Designing a minibinder against a Mariniflexile DUF2383 protein

The target is a DUF2383 domain-containing protein from Mariniflexile, possibly just one domain of it. The site is a helical surface where aromatic and aliphatic side chains lie among charged ones. All structures here are computed, and every change in binding is a prediction rather than a measurement.

Target sequence: MKKPEQSISILNELLILNSETEKLFFYVLDQVDDKILKNFFSLAGYERTKFIKYLDASIRESGNIPTFHDDSLLYNKIKDSNLMKAIKINDEQSLLTEAGKVQLLDIEKYQKALNNFEFSESDEELLEHHQDILVKSLYGIEVYKDFVAERNLSY

Starting binder, 64 residues: MRDYDELKEFILDGLDDAIEDLEREIENAVSSGNEELEEKLQEFAEYFLEQRPWVEDDDDDDRR

The predicted pose of the binder on its target:
């Protein structure tokens, strides 16, 4: 079934959003030394890699070409991010809290897309699944925060 | 550009290491009779176990 032109534009916006978050999380992955933090950011970044793969495939299946944006300003945004501020002061709790804010904002953007635009049944299912994974990742942040807190108490 | 096969192996190893650490801590909680801690640690282990299939399956999953 042919997809509405408006839904393709929204799929491209989500593709760009996920690409930006993927790069942010992988940049943070390369900046942290703690194994628990490396585990979280590698997993969360790779989840975005898979979202990008499936959004790209959906756009191409509709006969469209995925949108690519120039990343020239993205690295400045990453370096000035609240995640990088938390790394600089070595505040692991704040780092995970800021990652949770990124996940929550992206969950909200998925919800707005689903609320405001009509998608094919398969694309709706795709977006709902991605959102579900992000909600689970938000729960996972609380798990990782507990790990960090427990470790910090055991001198 | 990141090598995604290498990243996948790193993630799976990290998940396995986390589960292994939790299993040791669960054993300690059981030995000390701390049921509340045991339940909490089991919930954490379940979270990590849920992530493995998603990471392992790159292709042709019934659900994308």
């Amino acid at each position: 079934m042919k997809k509405p032109e408006q839904s393709i534009s929204i799929l491209n916006e989500l593709l760009i959003l996920n690409s930006e978050t993927e790069k942010l999380f992988f940049y943070v992955l390369d900046q942290v030394d703690d194994k628990i933090l490396k585990n979280f950011f590698s997993l969360a970044g790779y989840e975005r890699t898979k979202f990008i793969k499936y959004l790209d495939a959906s756009i191409r299946e509709s006969g469209n070409i995925p949108t690519f944006h120039d990343d020239s300003l993205l690295y400045n945004k990453i370096k000035d991010s609240n995640l990088m501020k938390a790394i600089k002061i070595n505040d692991e709790q704040s780092l995970l809290t800021e990652a949770g804010k990124v996940q929550l904002l992206d969950i909200e953007k998925y919800q707005k897309a689903l609320n405001n635009f009509e998608f094919s049944e398969s694309d709706e299912e795709l977006l709902e699944h991605h959102q579900d994974i992000l909600v689970k990742s938000l729960y996972g942040i609380e798990v990782y925060k507990d790990f960090v807190a427990e470790r910090n108490l055991s001198y | 550009m990141r090598d995604y096969d290498e990243l996948k192996e790193f993630i799976l190893d990290g998940l396995d290491d986390a589960i292994e650490d939790l299993e040791r801590e669960i054993e300690n909680a059981v030995s000390s009779g701390n049921e509340e801690l045991e339940e909490k640690l089991q919930e954490f282990a379940e979270y990590f176990l849920e992530q493995r299939p998603w990471v392992e399956d790159d292709d042709d999953d019934d659900r994308r």

The binder lays two helices across the site, the first mainly near target Phe26, Ser42 and Tyr46, the second running from target Phe147 toward His129, followed by a charged tail. Each round is compared with the reference, the best design so far, initially this one.

Round 1 tries K40H+R63E+R64F, and the model finds the variant much less likely to bind. In the reference, binder Lys40 touches target Asp146, Arg63 touches target His129, and Arg64 forms a salt bridge with target Glu61. The variant has no reliable pose. Losing these positive charges may matter, but their effects cannot be separated.

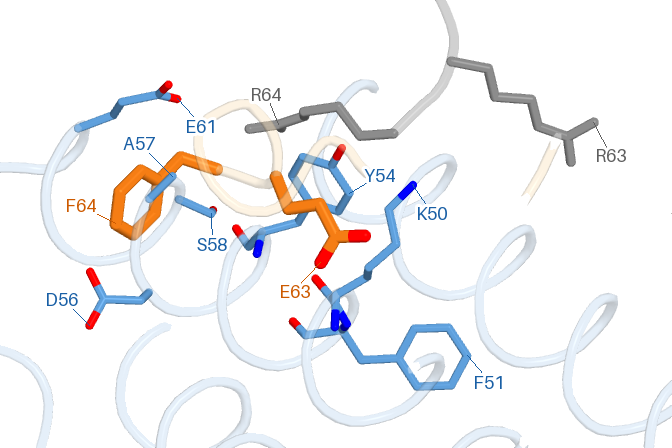
R64F and R63E overlaid on the earlier pose near target Tyr54 and Glu61, with old side chains gray, new ones orange and target residues blue. Dashes in these pictures mark polar contacts in a single prediction; a bond that most other predictions lack is treated as absent in the text.

Round 2, L7V, also leaves the binder much less likely to bind, by the model. Leu7 of the first helix rests against target Phe26 and Tyr46, whereas the variant cannot be placed with confidence. Valine is shorter and less suited to helices, so it may fail to reach both rings.

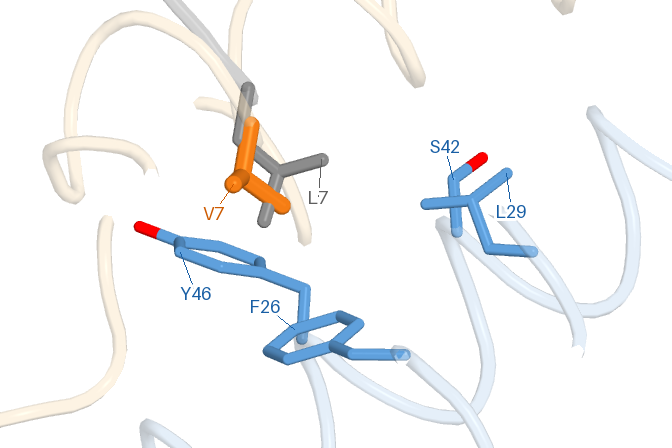
L7V overlaid on the earlier pose, beside target Phe26 and Tyr46.

In round 3, Q51F makes predicted binding less likely. Gln51, on the second helix, touches target Leu43. The variant's placement is uncertain, so we can only suspect that a rigid ring fits poorly where a flexible amide sat.

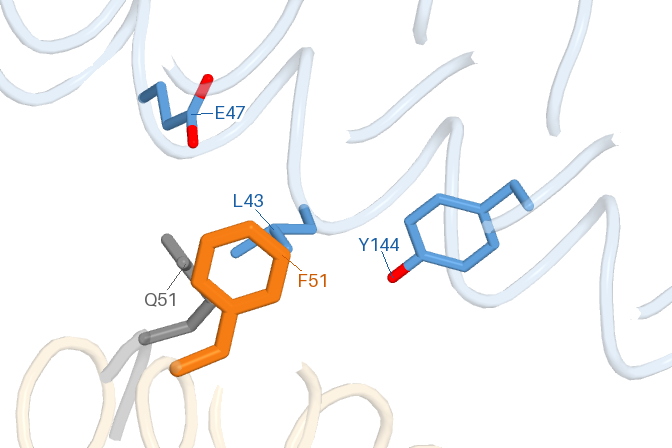
Q51F with target Leu43, Glu47 and Tyr144.

With Y47Q in round 4, the modelled chance of binding falls sharply. Binder Tyr47 lies over target Tyr139 and Gly140, and no dependable pose emerges with glutamine. Glycine leaves room on a helix surface, which a broad ring probably covers better.

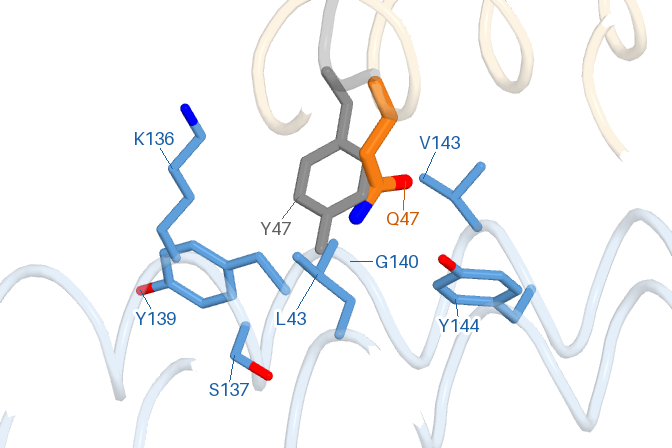
Y47Q near target Tyr139 and Gly140.

Round 5 combines Y4W+F48N, giving a design the model considers far less likely to bind. Binder Tyr4 contacts target Tyr46 and Thr49, while Phe48 meets target Tyr144 and Phe147. One substitution enlarges a ring and the other removes one. With no settled pose, either could be responsible.

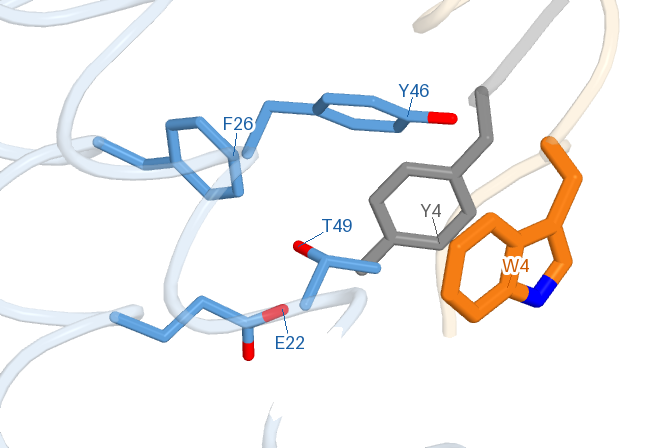
Y4W among target Phe26, Tyr46 and Thr49.

Round 6 brings E25M+N28R, and the design is much more likely to bind, by the model. Neither original residue, both on the first helix, makes a steady target contact. Now Met25 packs against target Asp146 and Phe147, and Arg28 pairs with target Glu150. Swapping an acid for a nonpolar chain and adding a positive charge plausibly suits this aromatic and acidic patch, though the credit is shared. Elsewhere, binder Tyr47 gains a hydrogen bond to target Glu47, and binder Glu50 a salt bridge to target Lys136. This becomes the reference.

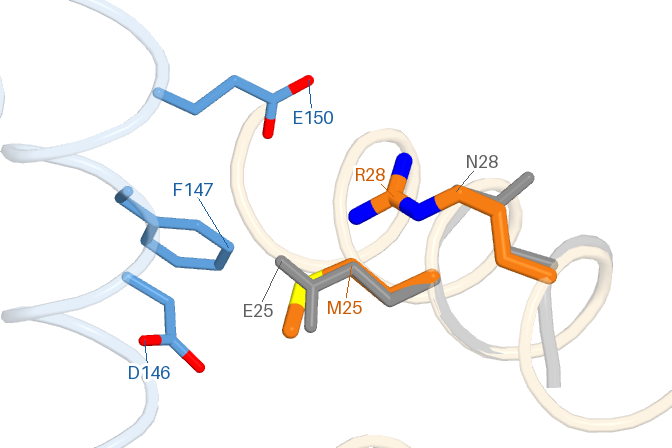
E25M and N28R by target Asp146, Phe147 and Glu150, with the old binder overlaid on the new pose.

In round 7, I11H+D21F+R64L makes binding much less likely in the model. Binder His11 keeps contact with target Leu43 and Tyr46 and adds hydrogen bonds, and Phe21 reaches target Arg151 as well as Phe147. Leu64, however, gives up arginine's bridge to target Glu61. The pose shifts, and the bridges to target Glu150 and Lys136 break too. New local contacts need not improve the whole interface.

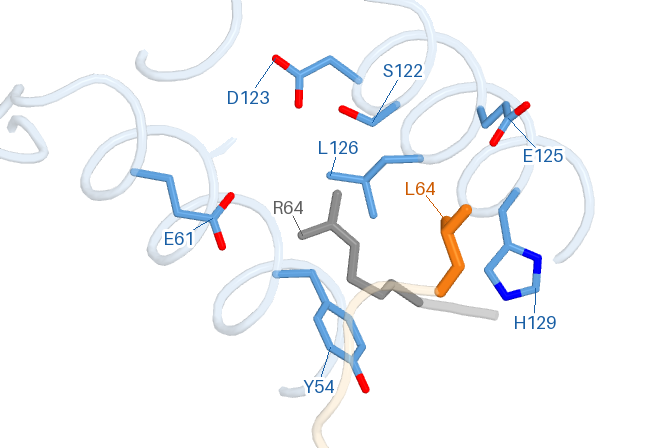
R64L near target Tyr54, Glu61, Leu126 and His129.

Round 8 tests R28Y alone, and predicted binding becomes far less likely. Tyrosine lies against target Phe147 and Glu150 but cannot reproduce arginine's salt bridge, and binder Phe48 loses target Tyr144. The position seems to prefer a flexible, positive side chain to a ring.

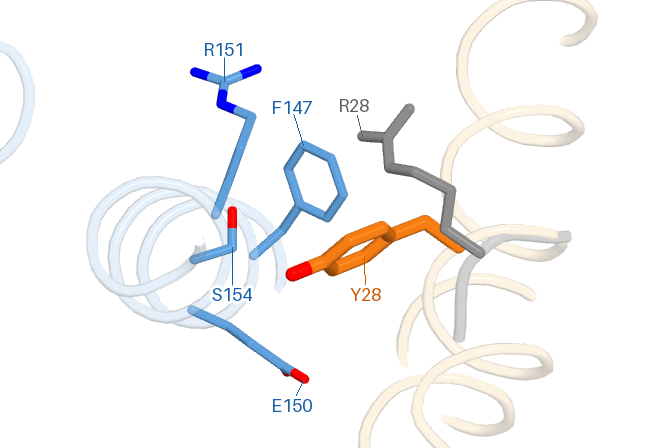
R28Y by target Phe147 and Glu150, with the old binder overlaid on the new pose.

Round 9, F44V, yields a binder more likely to bind, by the model. On the second helix, valine touches the same target residues as phenylalanine: Tyr139, Gly140 and Val143. A few tail contacts are even lost. The contacts do not explain the gain, although a smaller side chain may seat more comfortably. F44V is carried forward.

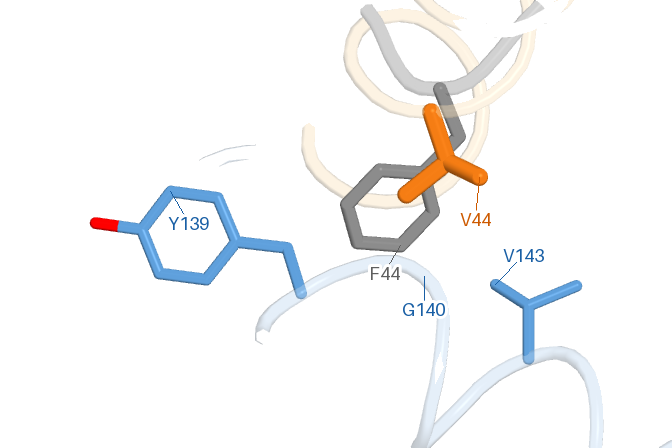
F44V against target Tyr139, Gly140 and Val143.

After F10N+E43M in round 10, the model rates binding about as likely as before. Binder Phe10 contacts target Lys35, Lys38 and Ser42, while Asn10 only grazes target Asn39. Met43 rests on target Tyr139 just as the glutamate does. The ring at position 10 looks dispensable, unless methionine offsets its loss. The reference stays.

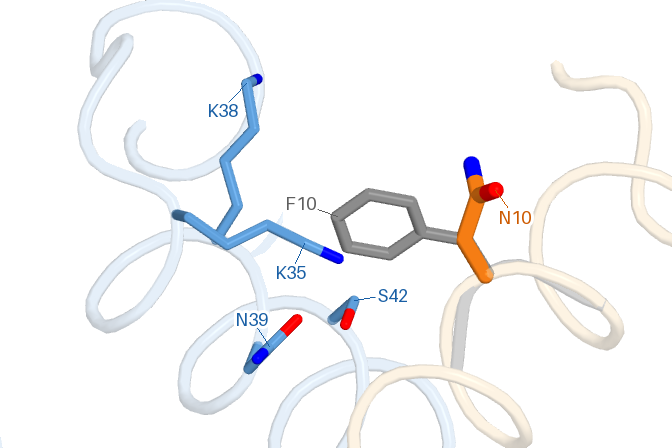
F10N near target Lys35, Lys38, Asn39 and Ser42.

Round 11 introduces L7E+D21P, which is predicted to be much less likely to bind. Binder Glu7 still touches target Phe26 and Tyr46, but puts a charge against their rings. Position 21 moves from target Phe147 to Ile36, and proline removes a backbone hydrogen bond donor from the first helix. Either could be costly.

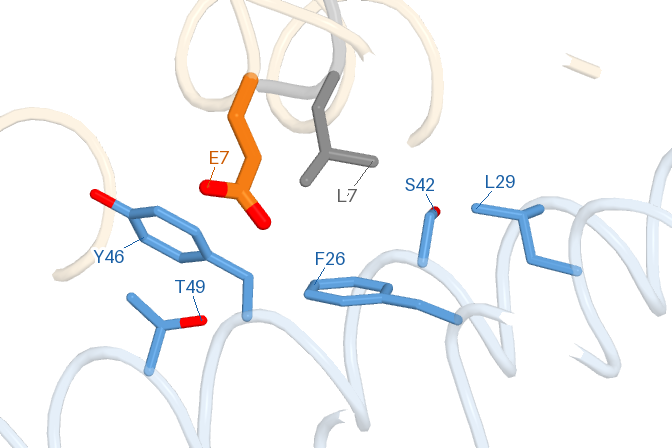
L7E beside target Phe26, Ser42 and Tyr46.

For K8L+F10L+Y47Q, round 12, binding is again far less likely by the model, which finds no convincing pose. In the reference, binder Lys8 leans on target Tyr46 and Phe10 on target Ser42, while Tyr47 contacts target Leu43, Lys136 and Ser137 and hydrogen bonds to Glu47. Y47Q is the natural suspect, given its effect alone in round 4.

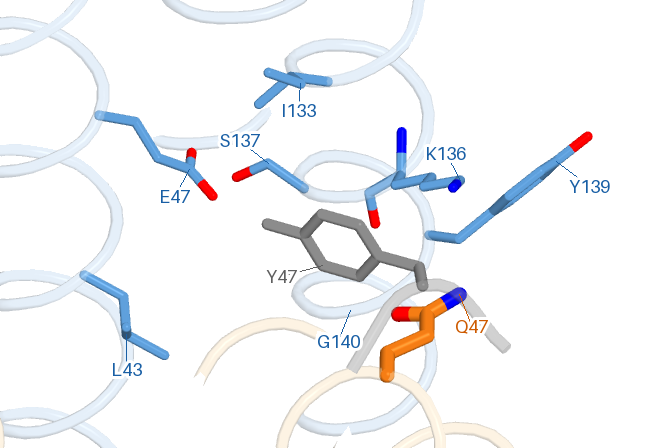
Y47Q among target Leu43, Glu47, Lys136 and Ser137.

Round 13 makes I11V+D17E+L22F, and the modelled likelihood of binding rises. Binder Val11 retains isoleucine's contacts with target Ser42, Leu43 and Tyr46. Position 17 trades a salt bridge with target Lys35 for a hydrogen bond to Asn39, and position 22 leaves target Val143 to brush Tyr144. Binder Leu15 now reaches target Leu43, and Asp21 and Met25 reach target Ile36. The first helix may sit better overall, but no single substitution can be credited. All three enter the reference.

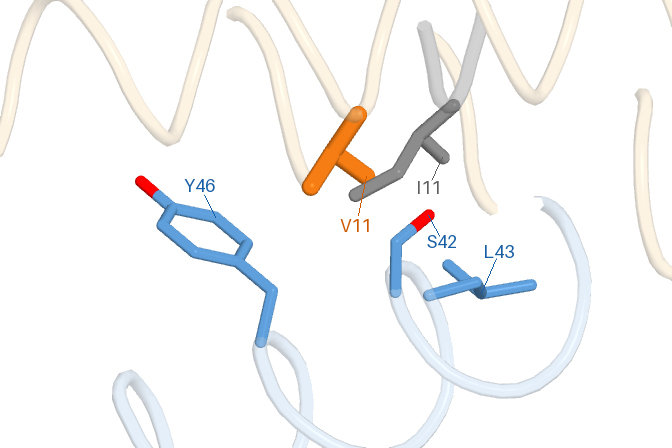
I11V against target Ser42, Leu43 and Tyr46.

A18T, in round 14, leaves the predicted chance of binding essentially unchanged. Alanine only skims target Asn39, and threonine skims both Asn39 and Tyr144. Though binder Asp21 and Met25 lose some packing, this first-helix position apparently tolerates either small residue. Alanine is retained.

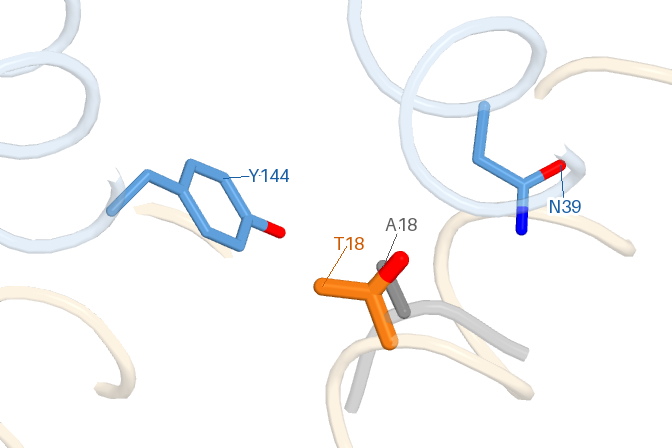
A18T near target Asn39 and Tyr144.

Round 15 tries D21N+Q51E+W54E, and the result is much less likely to bind, by the model. Binder Trp54 nestles among target Glu47, Lys50, Phe51, His129 and Ile133, where glutamate holds no steady contact. Binder Glu51 loses glutamine's hydrogen bond to target Glu47, perhaps through charge repulsion, and position 21 moves from target Ile36 to Asn39. The pose shifts. Removing the large ring is a plausible cause, but is not isolated.

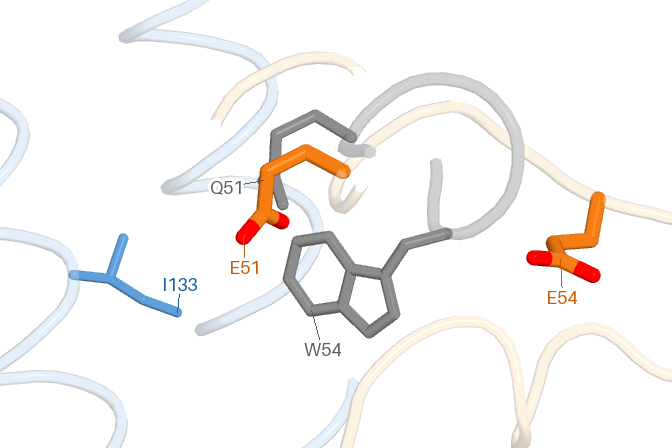
W54E and Q51E near target Ile133, with the old binder overlaid on the new pose.

In round 16, K8I+D21M is less likely to bind in the model. Binder Ile8 touches target Tyr46 as lysine does, and Met21 adds target Lys35 to its Ile36 contact. Meanwhile, binder Glu17 loses its bond to target Asn39, and Leu37 slips off target Phe147. Greater hydrophobicity does not help in this pairing.

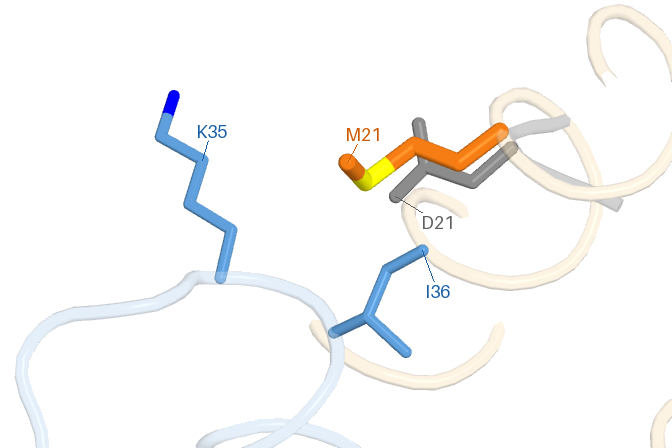
D21M beside target Lys35 and Ile36.

Round 17, K8Q+E46N, lowers the computed likelihood of binding. Binder Gln8 still meets target Tyr46, and binder position 46 has no steady contact before or after. Binder Met25 loses target Ile36 and Tyr144, but so it does in round 14 without penalty, so the contacts offer no clear explanation.

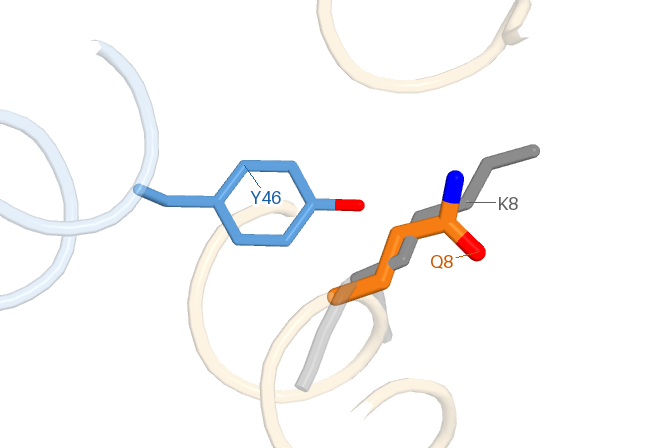
K8Q next to target Tyr46.

Round 18 combines F10E+D21N+W54E, and the model judges it less likely to bind. Binder Glu10 scarcely reaches target Ser42, which phenylalanine packs against, while Asn21 keeps aspartate's contact with target Ile36. Glu54 again engages nothing steadily. This supports a role for tryptophan, although both variants lacking it also carry D21N.

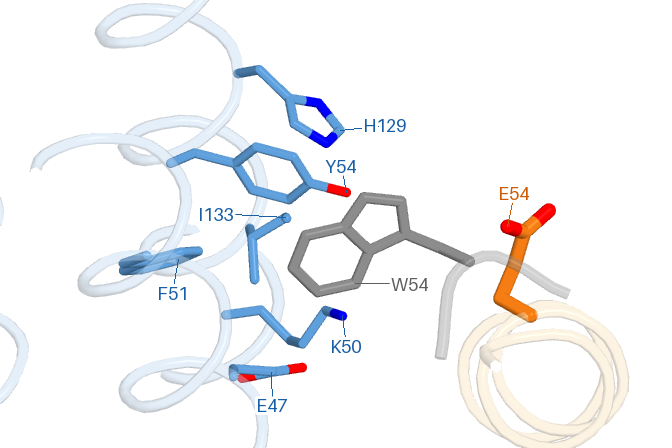
W54E among target Glu47, Lys50, Phe51, His129 and Ile133.

The best design is the reference from round 13, carrying I11V+D17E+L22F+E25M+N28R+F44V. By the model, it is much more likely to bind than the start, and its interface is confidently predicted.

Final sequence: MRDYDELKEFVLDGLDEAIEDFERMIERAVSSGNEELEEKLQEVAEYFLEQRPWVEDDDDDDRR

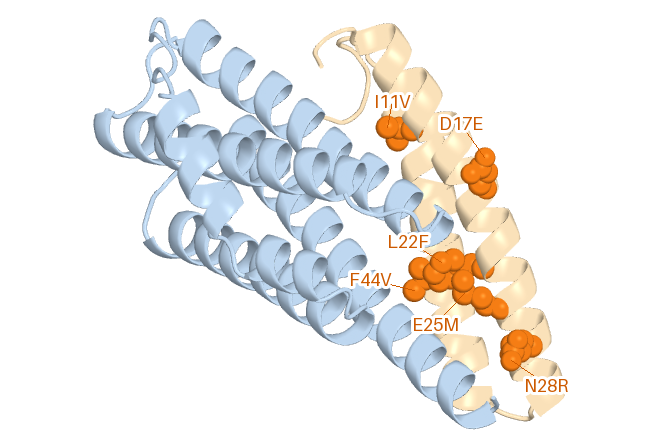
The final complex, with the target pale blue, the binder pale orange and side chains that differ from the start as orange spheres.

For this target, the predictions favor nonpolar packing edged with polar contacts. On the binder's first helix, they favor Leu7 against target Phe26 and Tyr46, and a branched aliphatic residue at 11 against target Leu43. Met25 and Arg28 together suit the region around target Phe147, although the final pose has Arg28 packing on that ring without its earlier bridge to Glu150.

On the binder's second helix, they favor compact Val44 over target Gly140, Tyr47 spanning target Leu43 and Lys136, and Gln51 beside target Glu47. Evidence from combined substitutions also supports keeping Trp54 by target Phe51 and Ile133, and Arg64 in the tail. Binder positions 10, 18 and 43 appear more forgiving. The predictions argue against shortening Leu7, replacing Tyr47 with glutamine, or putting a ring at 28 or 51, and more tentatively against acids at 7 and 54 or proline in the first helix.